The target is a LYR motif containing domain-containing protein from Spermatophyta.

Target sequence: MVKGLVWATAEDLARNRPAILSLYRQILRCLNSPKLPLTLAARLAKKGEARAIFLLASEERSLHNIADLMDAGEYTISLLQKGEVP

Starting nanobody, numbered sequentially along the chain: QVQLVESGGGLVQAGGSLKVSCAASGRTDSIIRMAWFRQAPGKEREFVSGINSAGFIDYADSVKGRFTISRDNTKNTVSLQMDSLKPEDTAVYYCAARDKDDGYKVGIEAFAYWGQGTQVTVSS

The predicted pose of the binder on its target:
């Protein structure tokens, strides 16, 4: 049995959408920081990767998996704010 | 360097309501997610509900629709409103917090800080 597999309802996703979008926007802002040692091409590639992850997460039906992705995003933000690219 | 203190536990009849609260102190600006876990005698500690710094909320299936997690105006206190309580909800309820610097850990291991627990007892 797969532990933690909880099907998200439309209400669950609607309730949490503002928080998810806020995290996405913050990641994009961090990726624009001149502190990062990224070329323009690398920066655009990372933004595309972030967008792809958020699009895949929009299809995620497990709140547990979404919570894990959000926590990973928060750690990623902390690394980016230190000038590190994961 | 984060202390978590639970309060609000007690004895309540089945069908009743109870609110537990968790106050965080110390280096609280590093906390990205706070959660409630519970442990009944002879059972493993299980996730109940969590809320992250961006406001994302999740619940265990067993409490969904009956319990409501919220964060106060200061974001240093997290509360769990427990309605329609059942004897099966009897447990010690623990507050836990995840630090932003705990890497990509998942599950219960992701929570570095724990409170002492508060007892909730639901009688028939």
């Amino acid at each position: 049995m797969v532990k933690g597999l909880v099907w998200a309802t439309a209400e669950d996703l609607a309730r949490n959408r503002p928080a998810i979008l806020s995290l996405y926007r913050q990641i994009l802002r961090c990726l624009n920081s001149p502190k990062l040692p990224l070329t323009l091409a690398a920066r655009l590639a990372k933004k595309g990767e972030a967008r792809a992850i958020f699009l895949l997460a929009s299809e995620e039906r497990s709140l547990h998996n979404i919570a894990d992705l959000m926590d990973a995003g928060e750690y990623t933000i902390s690394l980016l704010q230190k000038g590190e690219v994961p | 360097q984060v202390q978590l203190v639970e309060s609000g536990g007690g004895l309540v009849q089945a069908g009743g309501s109870l609110k537990v609260s968790c106050a965080a102190s110390g280096r609280t600006d590093s906390i990205i997610r706070m959660a409630w876990f519970r442990q009944a005698p002879g059972k493993e500690r299980e996730f109940v509900s969590g809320i992250n710094s961006a406001g994302f909320i999740d619940y265990a299936d067993s409490v969904k629709g009956r319990f409501t997690i919220s964060r106060d105006n200061t974001k240093n206190t997290v509360s769990l409103q427990m309605d329609s309580l059942k004897p099966e909800d009897t447990a010690v309820y623990y507050c836990a917090a995840r630090d932003k610097d705990d890497g990509y850990k998942v599950g219960i291991e992701a929570f570095a800080y724990w409170g002492q627990g508060t007892q909730v007892t639901v009688s028939s």

All structures and binding outcomes here are a model's predictions, not measurements.

With Phe56→Tyr in CDR2 and Arg98→Phe in CDR3, the modelled complex seemed more loosely bound than the starting design, the first parent. Phe56 had nestled among the target's Asn16, Ile20, Ile66, Ala67 and Met70, while Arg98 had formed a salt bridge with target Asp71. The mutant could not be placed reliably. Adding a hydroxyl to a largely nonpolar pocket or removing the positive charge could each have been responsible.

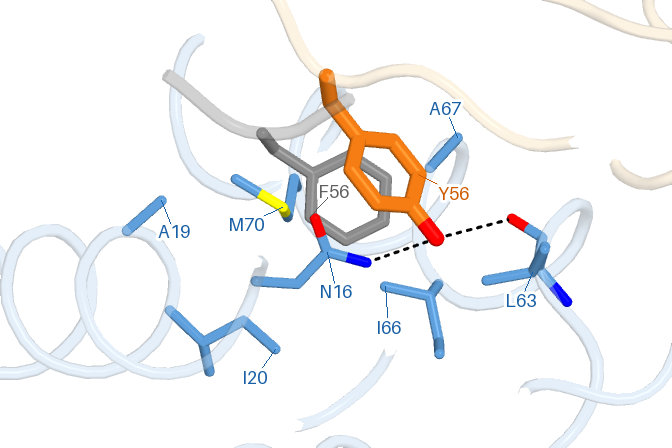
Phe56→Tyr among target Asn16, Ile20, Ile66 and Met70, with the old side chain gray, the new one orange and the target's residues blue. Throughout, dashed lines are the polar contacts of just the one model drawn; the text goes by what most predictions agree on, which may be fewer bonds.

Carrying Phe56→Val and the CDR3 mutation Tyr104→Lys, the binder was predicted to attach less firmly, and its position was uncertain. Tyr104 had lain against target Ala72 and Tyr75 and hydrogen-bonded to Thr76. Both rings were lost together, but valine was probably too small to span the pocket around position 56.

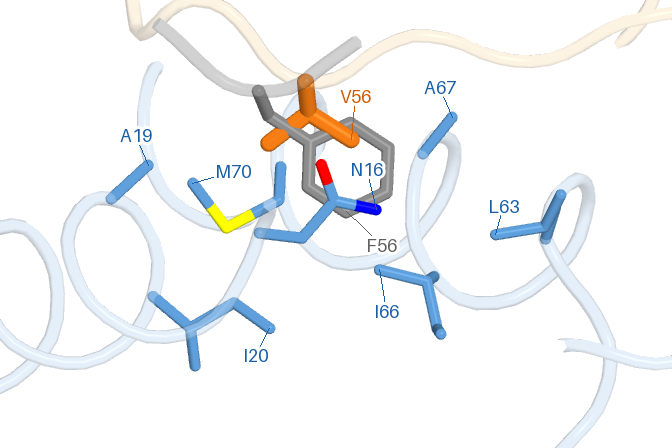
Phe56→Val beside target Ile20, Ile66, Ala67 and Met70.

For Ala54→Leu and Phe56→Trp, both in CDR2, the model expected binding to hold. Leucine kept alanine's contact with target Ala19 and extended to Leu23 and Glu74. Tryptophan retained phenylalanine's partners and added target Leu63. The pocket apparently had room for a larger ring, though the extra contacts brought no net gain and the parent was kept.

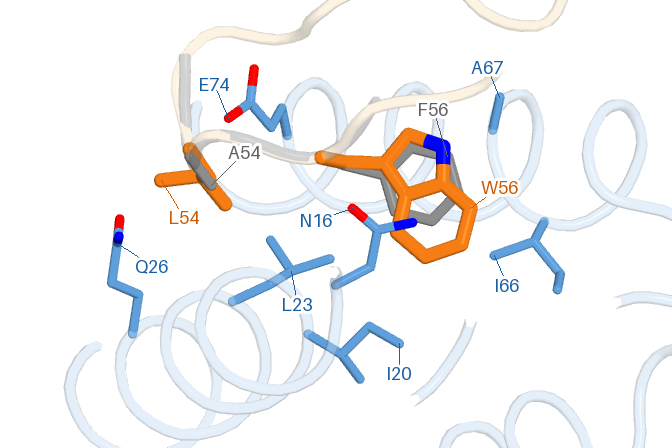
Phe56→Trp and Ala54→Leu with target Asn16, Ile20, Leu23, Ile66 and Glu74.

With Arg33→Glu in CDR1 and Tyr104→Val, the complex seemed more loosely bound, and the model settled on no clear arrangement. Arg33 had formed a salt bridge with target Asp71, so the charge reversal plausibly turned attraction into repulsion. Valine also removed the ring and hydroxyl at 104, whose share could not be separated.

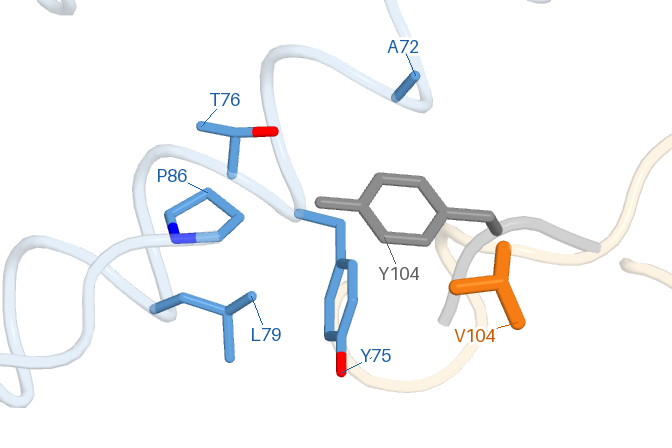
Tyr104→Val, laid onto the parent's pose, near target Ala72, Tyr75 and Thr76.

Carrying Ala54→Tyr and the CDR3 mutation Lys100→Leu, the binder was predicted to attach far more firmly, and this mutant became the parent. Where alanine had reached only target Ala19, tyrosine also covered Ser22, Leu23, Met70 and Glu74, bridging two helical stretches. Lys100 had merely grazed target Tyr75 and Ser78, whereas leucine sat against both and against Glu74. Elsewhere, the binder's Arg33 gained a salt bridge to target Asp68, and its Asp101 lost one to target Lys82. Burying more surface was a likely source of the gain, but neither mutation could be credited alone.

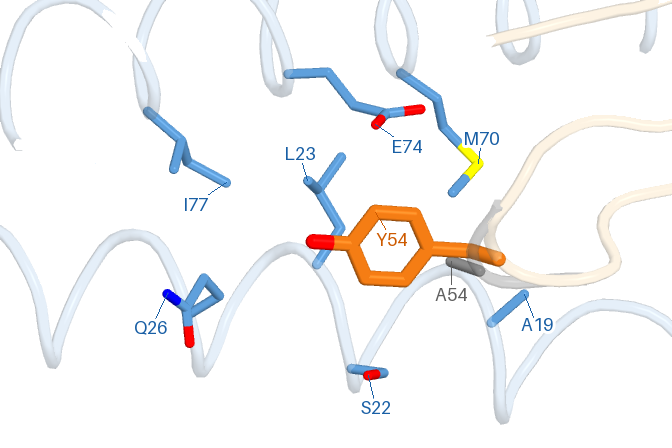
Ala54→Tyr with target Ala19, Ser22, Leu23, Met70 and Glu74.

For Arg33→Tyr and Leu100→Phe, the model expected binding to fall sharply and could not position the mutant with confidence. Arg33 had been pairing with both Asp68 and Asp71 of the target, which a neutral tyrosine could not reproduce. Phenylalanine may also have been too bulky for leucine's place beside target Tyr75 and Ser78.

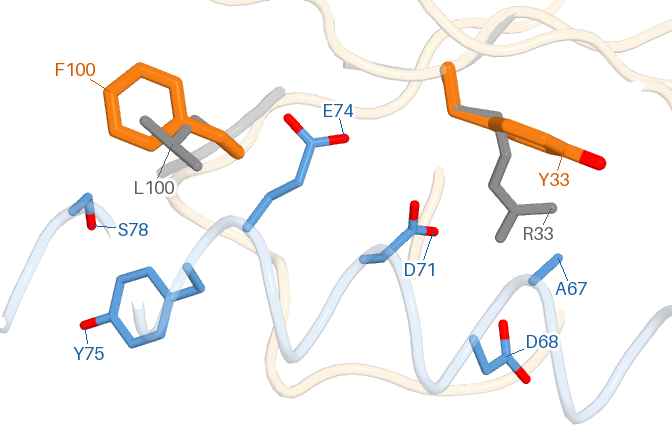
Leu100→Phe and Arg33→Tyr, laid onto the parent's pose, near target Asp68, Asp71, Tyr75 and Ser78.

With Phe56→Asn and the CDR3 mutation Gly107→Asp, the complex seemed much more loosely bound, with no dependable geometry. A small polar amide was a poor chemical match for the pocket that phenylalanine had filled. Gly107 had sat at the edge of target Asp68, so aspartate there may have added repulsion.

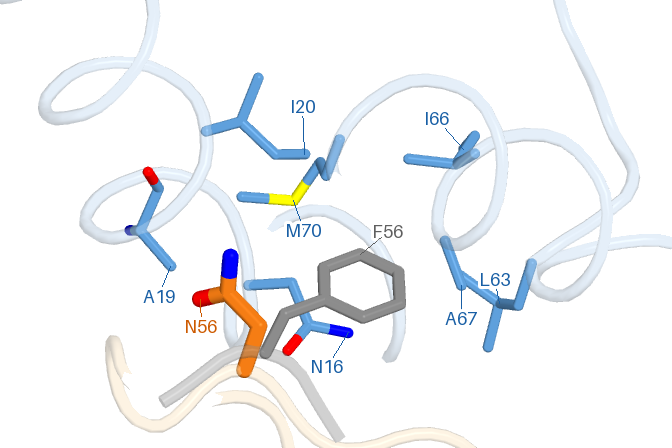
Phe56→Asn, laid onto the parent's pose, among target Ile20, Leu63, Ile66 and Met70.

Carrying Tyr54→Asp and Ile57→Met in CDR2, the binder was predicted to attach far less firmly, and its placement was unresolved. Aspartate replaced a broad ring with a short, charged group near target Leu23 and the acidic Glu74. Ile57 had hydrogen-bonded to target Asn16 through the backbone, which methionine could in principle also do, making position 54 the likelier cause.

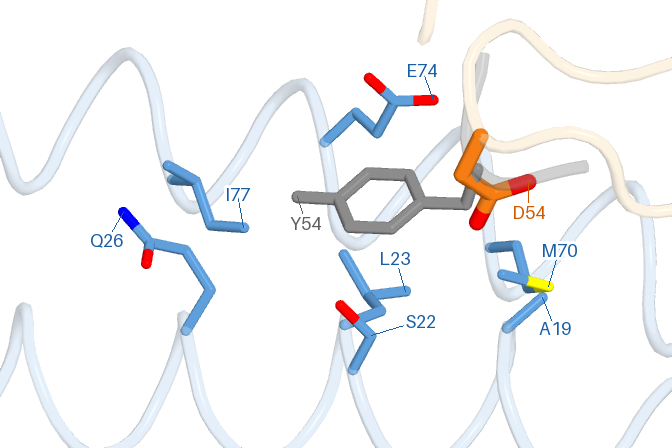
Tyr54→Asp, laid onto the parent's pose, near target Ala19, Leu23, Met70 and Glu74.

For Ser53→Tyr in CDR2 and Tyr104→Phe, the model expected binding to fall. Serine had hydrogen-bonded to target Glu74, which the larger tyrosine only brushed. Phe104 lay against target Asp71 and Ala72, giving up the Tyr75 contact and the hydrogen bond to Thr76. Either loss could have contributed, and the geometry at 53 seemed to suit a short hydrogen-bond donor.

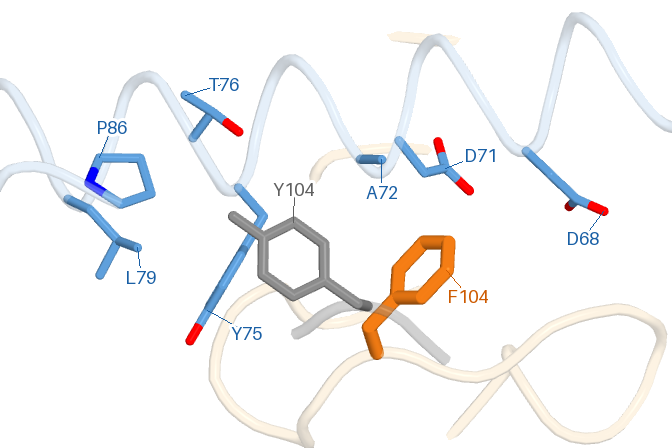
Tyr104→Phe beside target Asp71, Ala72, Tyr75 and Thr76.

With Phe56→Asn and Tyr104→Phe, the complex seemed much more loosely bound, and no trustworthy arrangement emerged. Phe104 had still allowed a defined interface in the previous mutant, whereas Asn56 had now accompanied a steep drop with two different partners. That pointed toward the loss of the ring in the target's Ile20 and Ile66 pocket.

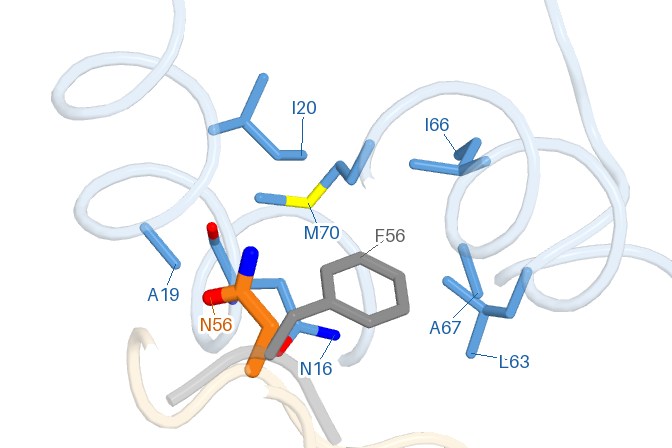
Phe56→Asn, laid onto the parent's pose, with target Asn16, Ile20, Ile66 and Ala67.

Carrying Phe56→Thr and the CDR3 mutation Gly103→Ala, the binder was predicted to attach far less firmly, again without a clear position. Threonine, like valine and asparagine, probably left much of the pocket empty. Gly103 had only skimmed target Tyr75, although replacing a glycine can also strain a loop.

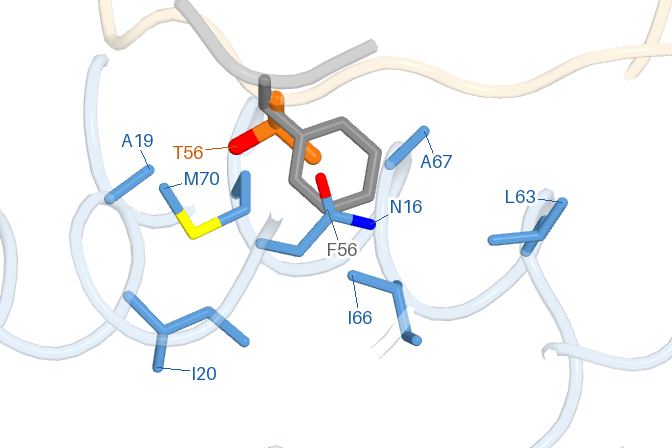
Phe56→Thr among target Ile20, Leu63, Ile66 and Met70.

For Tyr54→Leu and the CDR2 mutation Asp58→Gly, the model expected binding to hold, and the parent stayed. Leucine kept target Ala19, Leu23 and Glu74 but let go of Ser22 and Met70. Glycine gave up aspartate's hydrogen bond to target His64 and most of its contact with Leu63, while the binder's framework Lys64 gained a hydrogen bond to the backbone of target Trp7. Neither the ring at 54 nor the acid at 58 appeared essential, though the changes may have offset each other.

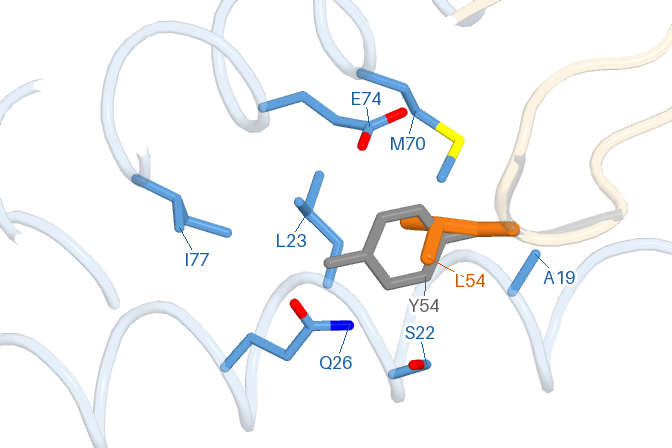
Tyr54→Leu with target Ala19, Ser22, Leu23, Met70 and Glu74.

With Arg98→Lys and Val106→Ser, both in CDR3, the modelled complex seemed more tightly bound, and this mutant became the parent. Lysine preserved arginine's salt bridge and close contact with target Asp71. Valine had rested against target Asp68, while serine largely withdrew from it. A small polar group may have been easier to accommodate beside that charge, but the contacts did not explain the gain.

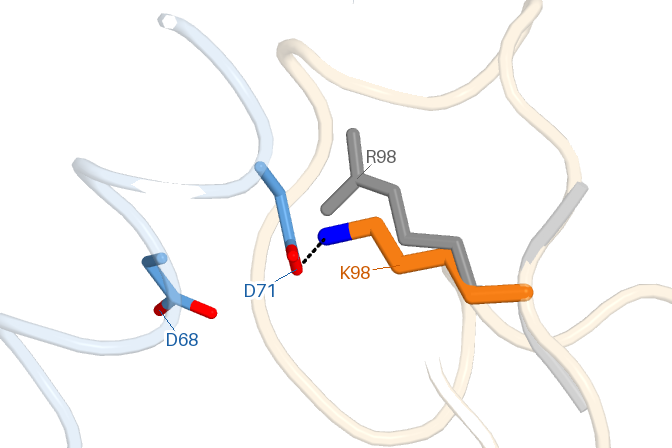
Arg98→Lys near target Asp68 and Asp71.

Carrying Asn52→His and Tyr54→Phe in CDR2, the binder was predicted to attach far less firmly. Asn52 had made only glancing contact with target Met70 and Glu74, whereas histidine pressed against Met70 and Asp71 and hydrogen-bonded to the latter. Phe54 kept target Ser22, Leu23 and Glu74 but traded Ala19 and Met70 for Gln26. Since leucine had been tolerated at 54, the missing hydroxyl seemed an insufficient explanation. Histidine may instead have crowded the loop, despite its new hydrogen bond.

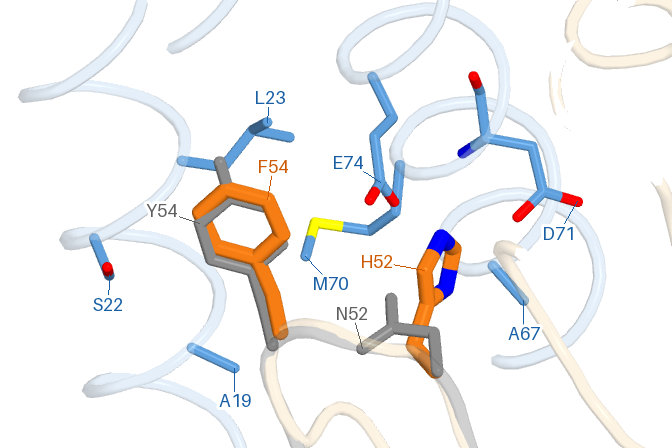
Tyr54→Phe and Asn52→His with target Ala19, Leu23, Met70, Asp71 and Glu74.

For Tyr104→His and Ser106→Gly, the model expected binding to hold, leaving the parent in place. Histidine stayed against target Tyr75 but lost Ala72 and the hydrogen bond to Thr76. Glycine, like serine, scarcely reached target Asp68. The Thr76 bond therefore looked dispensable, which shifted suspicion for the earlier Ser53→Tyr mutant toward position 53.

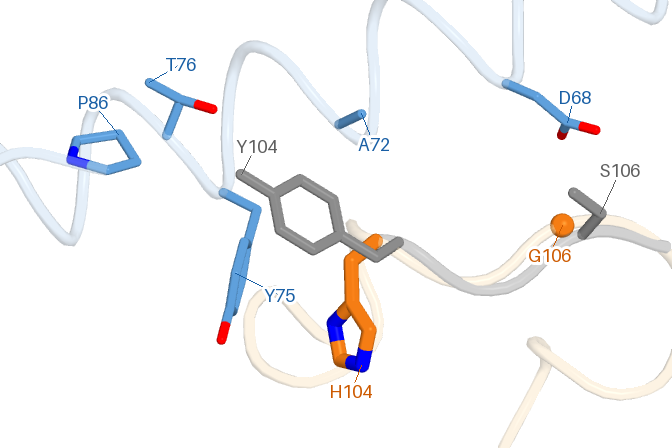
Tyr104→His and Ser106→Gly near target Asp68, Ala72, Tyr75 and Thr76.

With Tyr104→Lys and Ser106→Tyr, the modelled complex seemed about as tightly bound, and the parent was retained. Lysine kept only the contact with target Tyr75, while Tyr106 restored contact with target Asp68. Although the parent differed, tolerance of Lys104 here suggested that Phe56→Val had driven the decline when those two were paired.

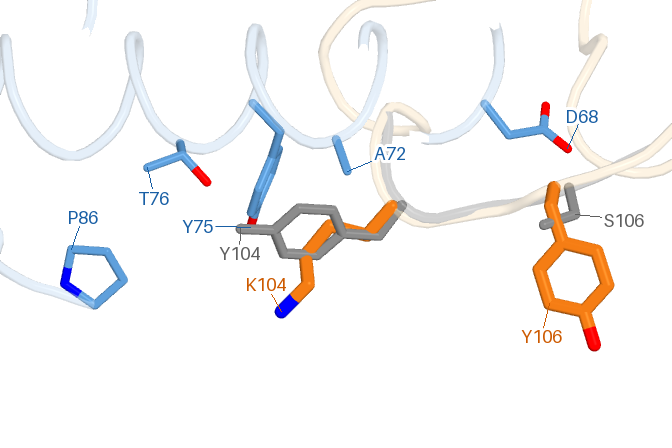
Tyr104→Lys and Ser106→Tyr near target Asp68, Ala72 and Tyr75.

Carrying Asp101→Ala and Tyr104→Leu in CDR3, the binder was predicted to attach with about equal firmness, so the parent was unchanged. Residue 101 stayed on the fringe of target Tyr75 in either form. Leucine maintained contact with target Ala72 and Tyr75 without bonding to Thr76. This edge of the interface seemed to accept varied chemistry.

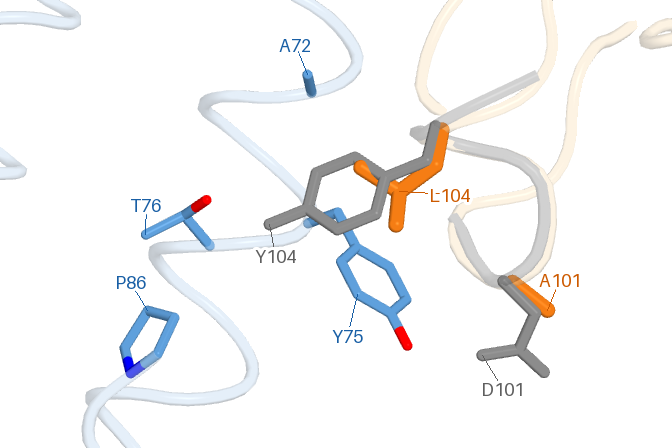
Tyr104→Leu and Asp101→Ala near target Ala72, Tyr75 and Thr76.

For Ile32→Leu in CDR1 and Asp58→Ile, the model expected binding to rise, and the mutant replaced the parent. Leu32 met the same target residues as isoleucine had, Asp71 and Glu74. Aspartate at 58 had touched target Leu63, while isoleucine lay against both Leu63 and His64. The binder's Leu100 lost its contact with target Glu74. A nonpolar side chain plausibly suited Leu63 better than an acid did, although a subtler improvement in fit at 32 could also have counted.

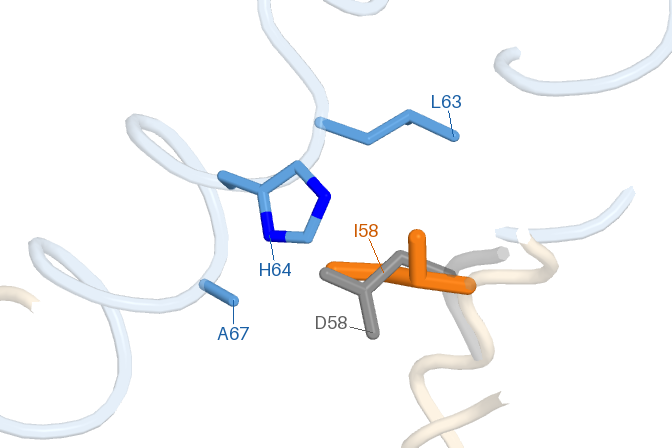
Asp58→Ile beside target Leu63, His64 and Ala67.

That mutant was the best design overall, with a confidently modelled interface and predicted binding far stronger than at the start. It carried Ile32→Leu, Ala54→Tyr, Asp58→Ile, Arg98→Lys, Lys100→Leu and Val106→Ser.

Final sequence: QVQLVESGGGLVQAGGSLKVSCAASGRTDSILRMAWFRQAPGKEREFVSGINSYGFIIYADSVKGRFTISRDNTKNTVSLQMDSLKPEDTAVYYCAAKDLDDGYKSGIEAFAYWGQGTQVTVSS

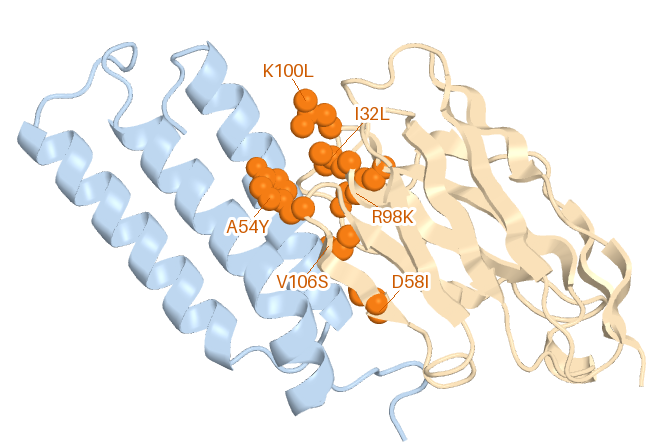
The whole final complex, with the target pale blue, the binder pale orange and the side chains that differ from the start as orange spheres.

Taken together, the predictions favored a large aromatic residue at binder position 56, phenylalanine or tryptophan, in the target pocket lined by Ile20, Leu63, Ile66, Ala67 and Met70. They also favored positive charges at binder positions 33 and 98, facing the target's Asp68 and Asp71 patch. Around these anchors, the preferred binder residues were tyrosine or leucine at 54 over target Ala19 and Leu23, serine at 53 bonding to target Glu74, and aliphatic side chains at 32 near target Glu74, at 58 against target Leu63 and His64, and at 100 beside target Ser78. Binder positions 101, 104 and 106 appeared more forgiving.

The predictions argued against small or polar residues at binder position 56, loss of the positive charge at 33 or 98, an acid at 54 or 107, and added bulk at 52 or 53. Because every mutant carried a pair of mutations, these preferences remained inferences, best supported where a pattern recurred, as it did at position 56.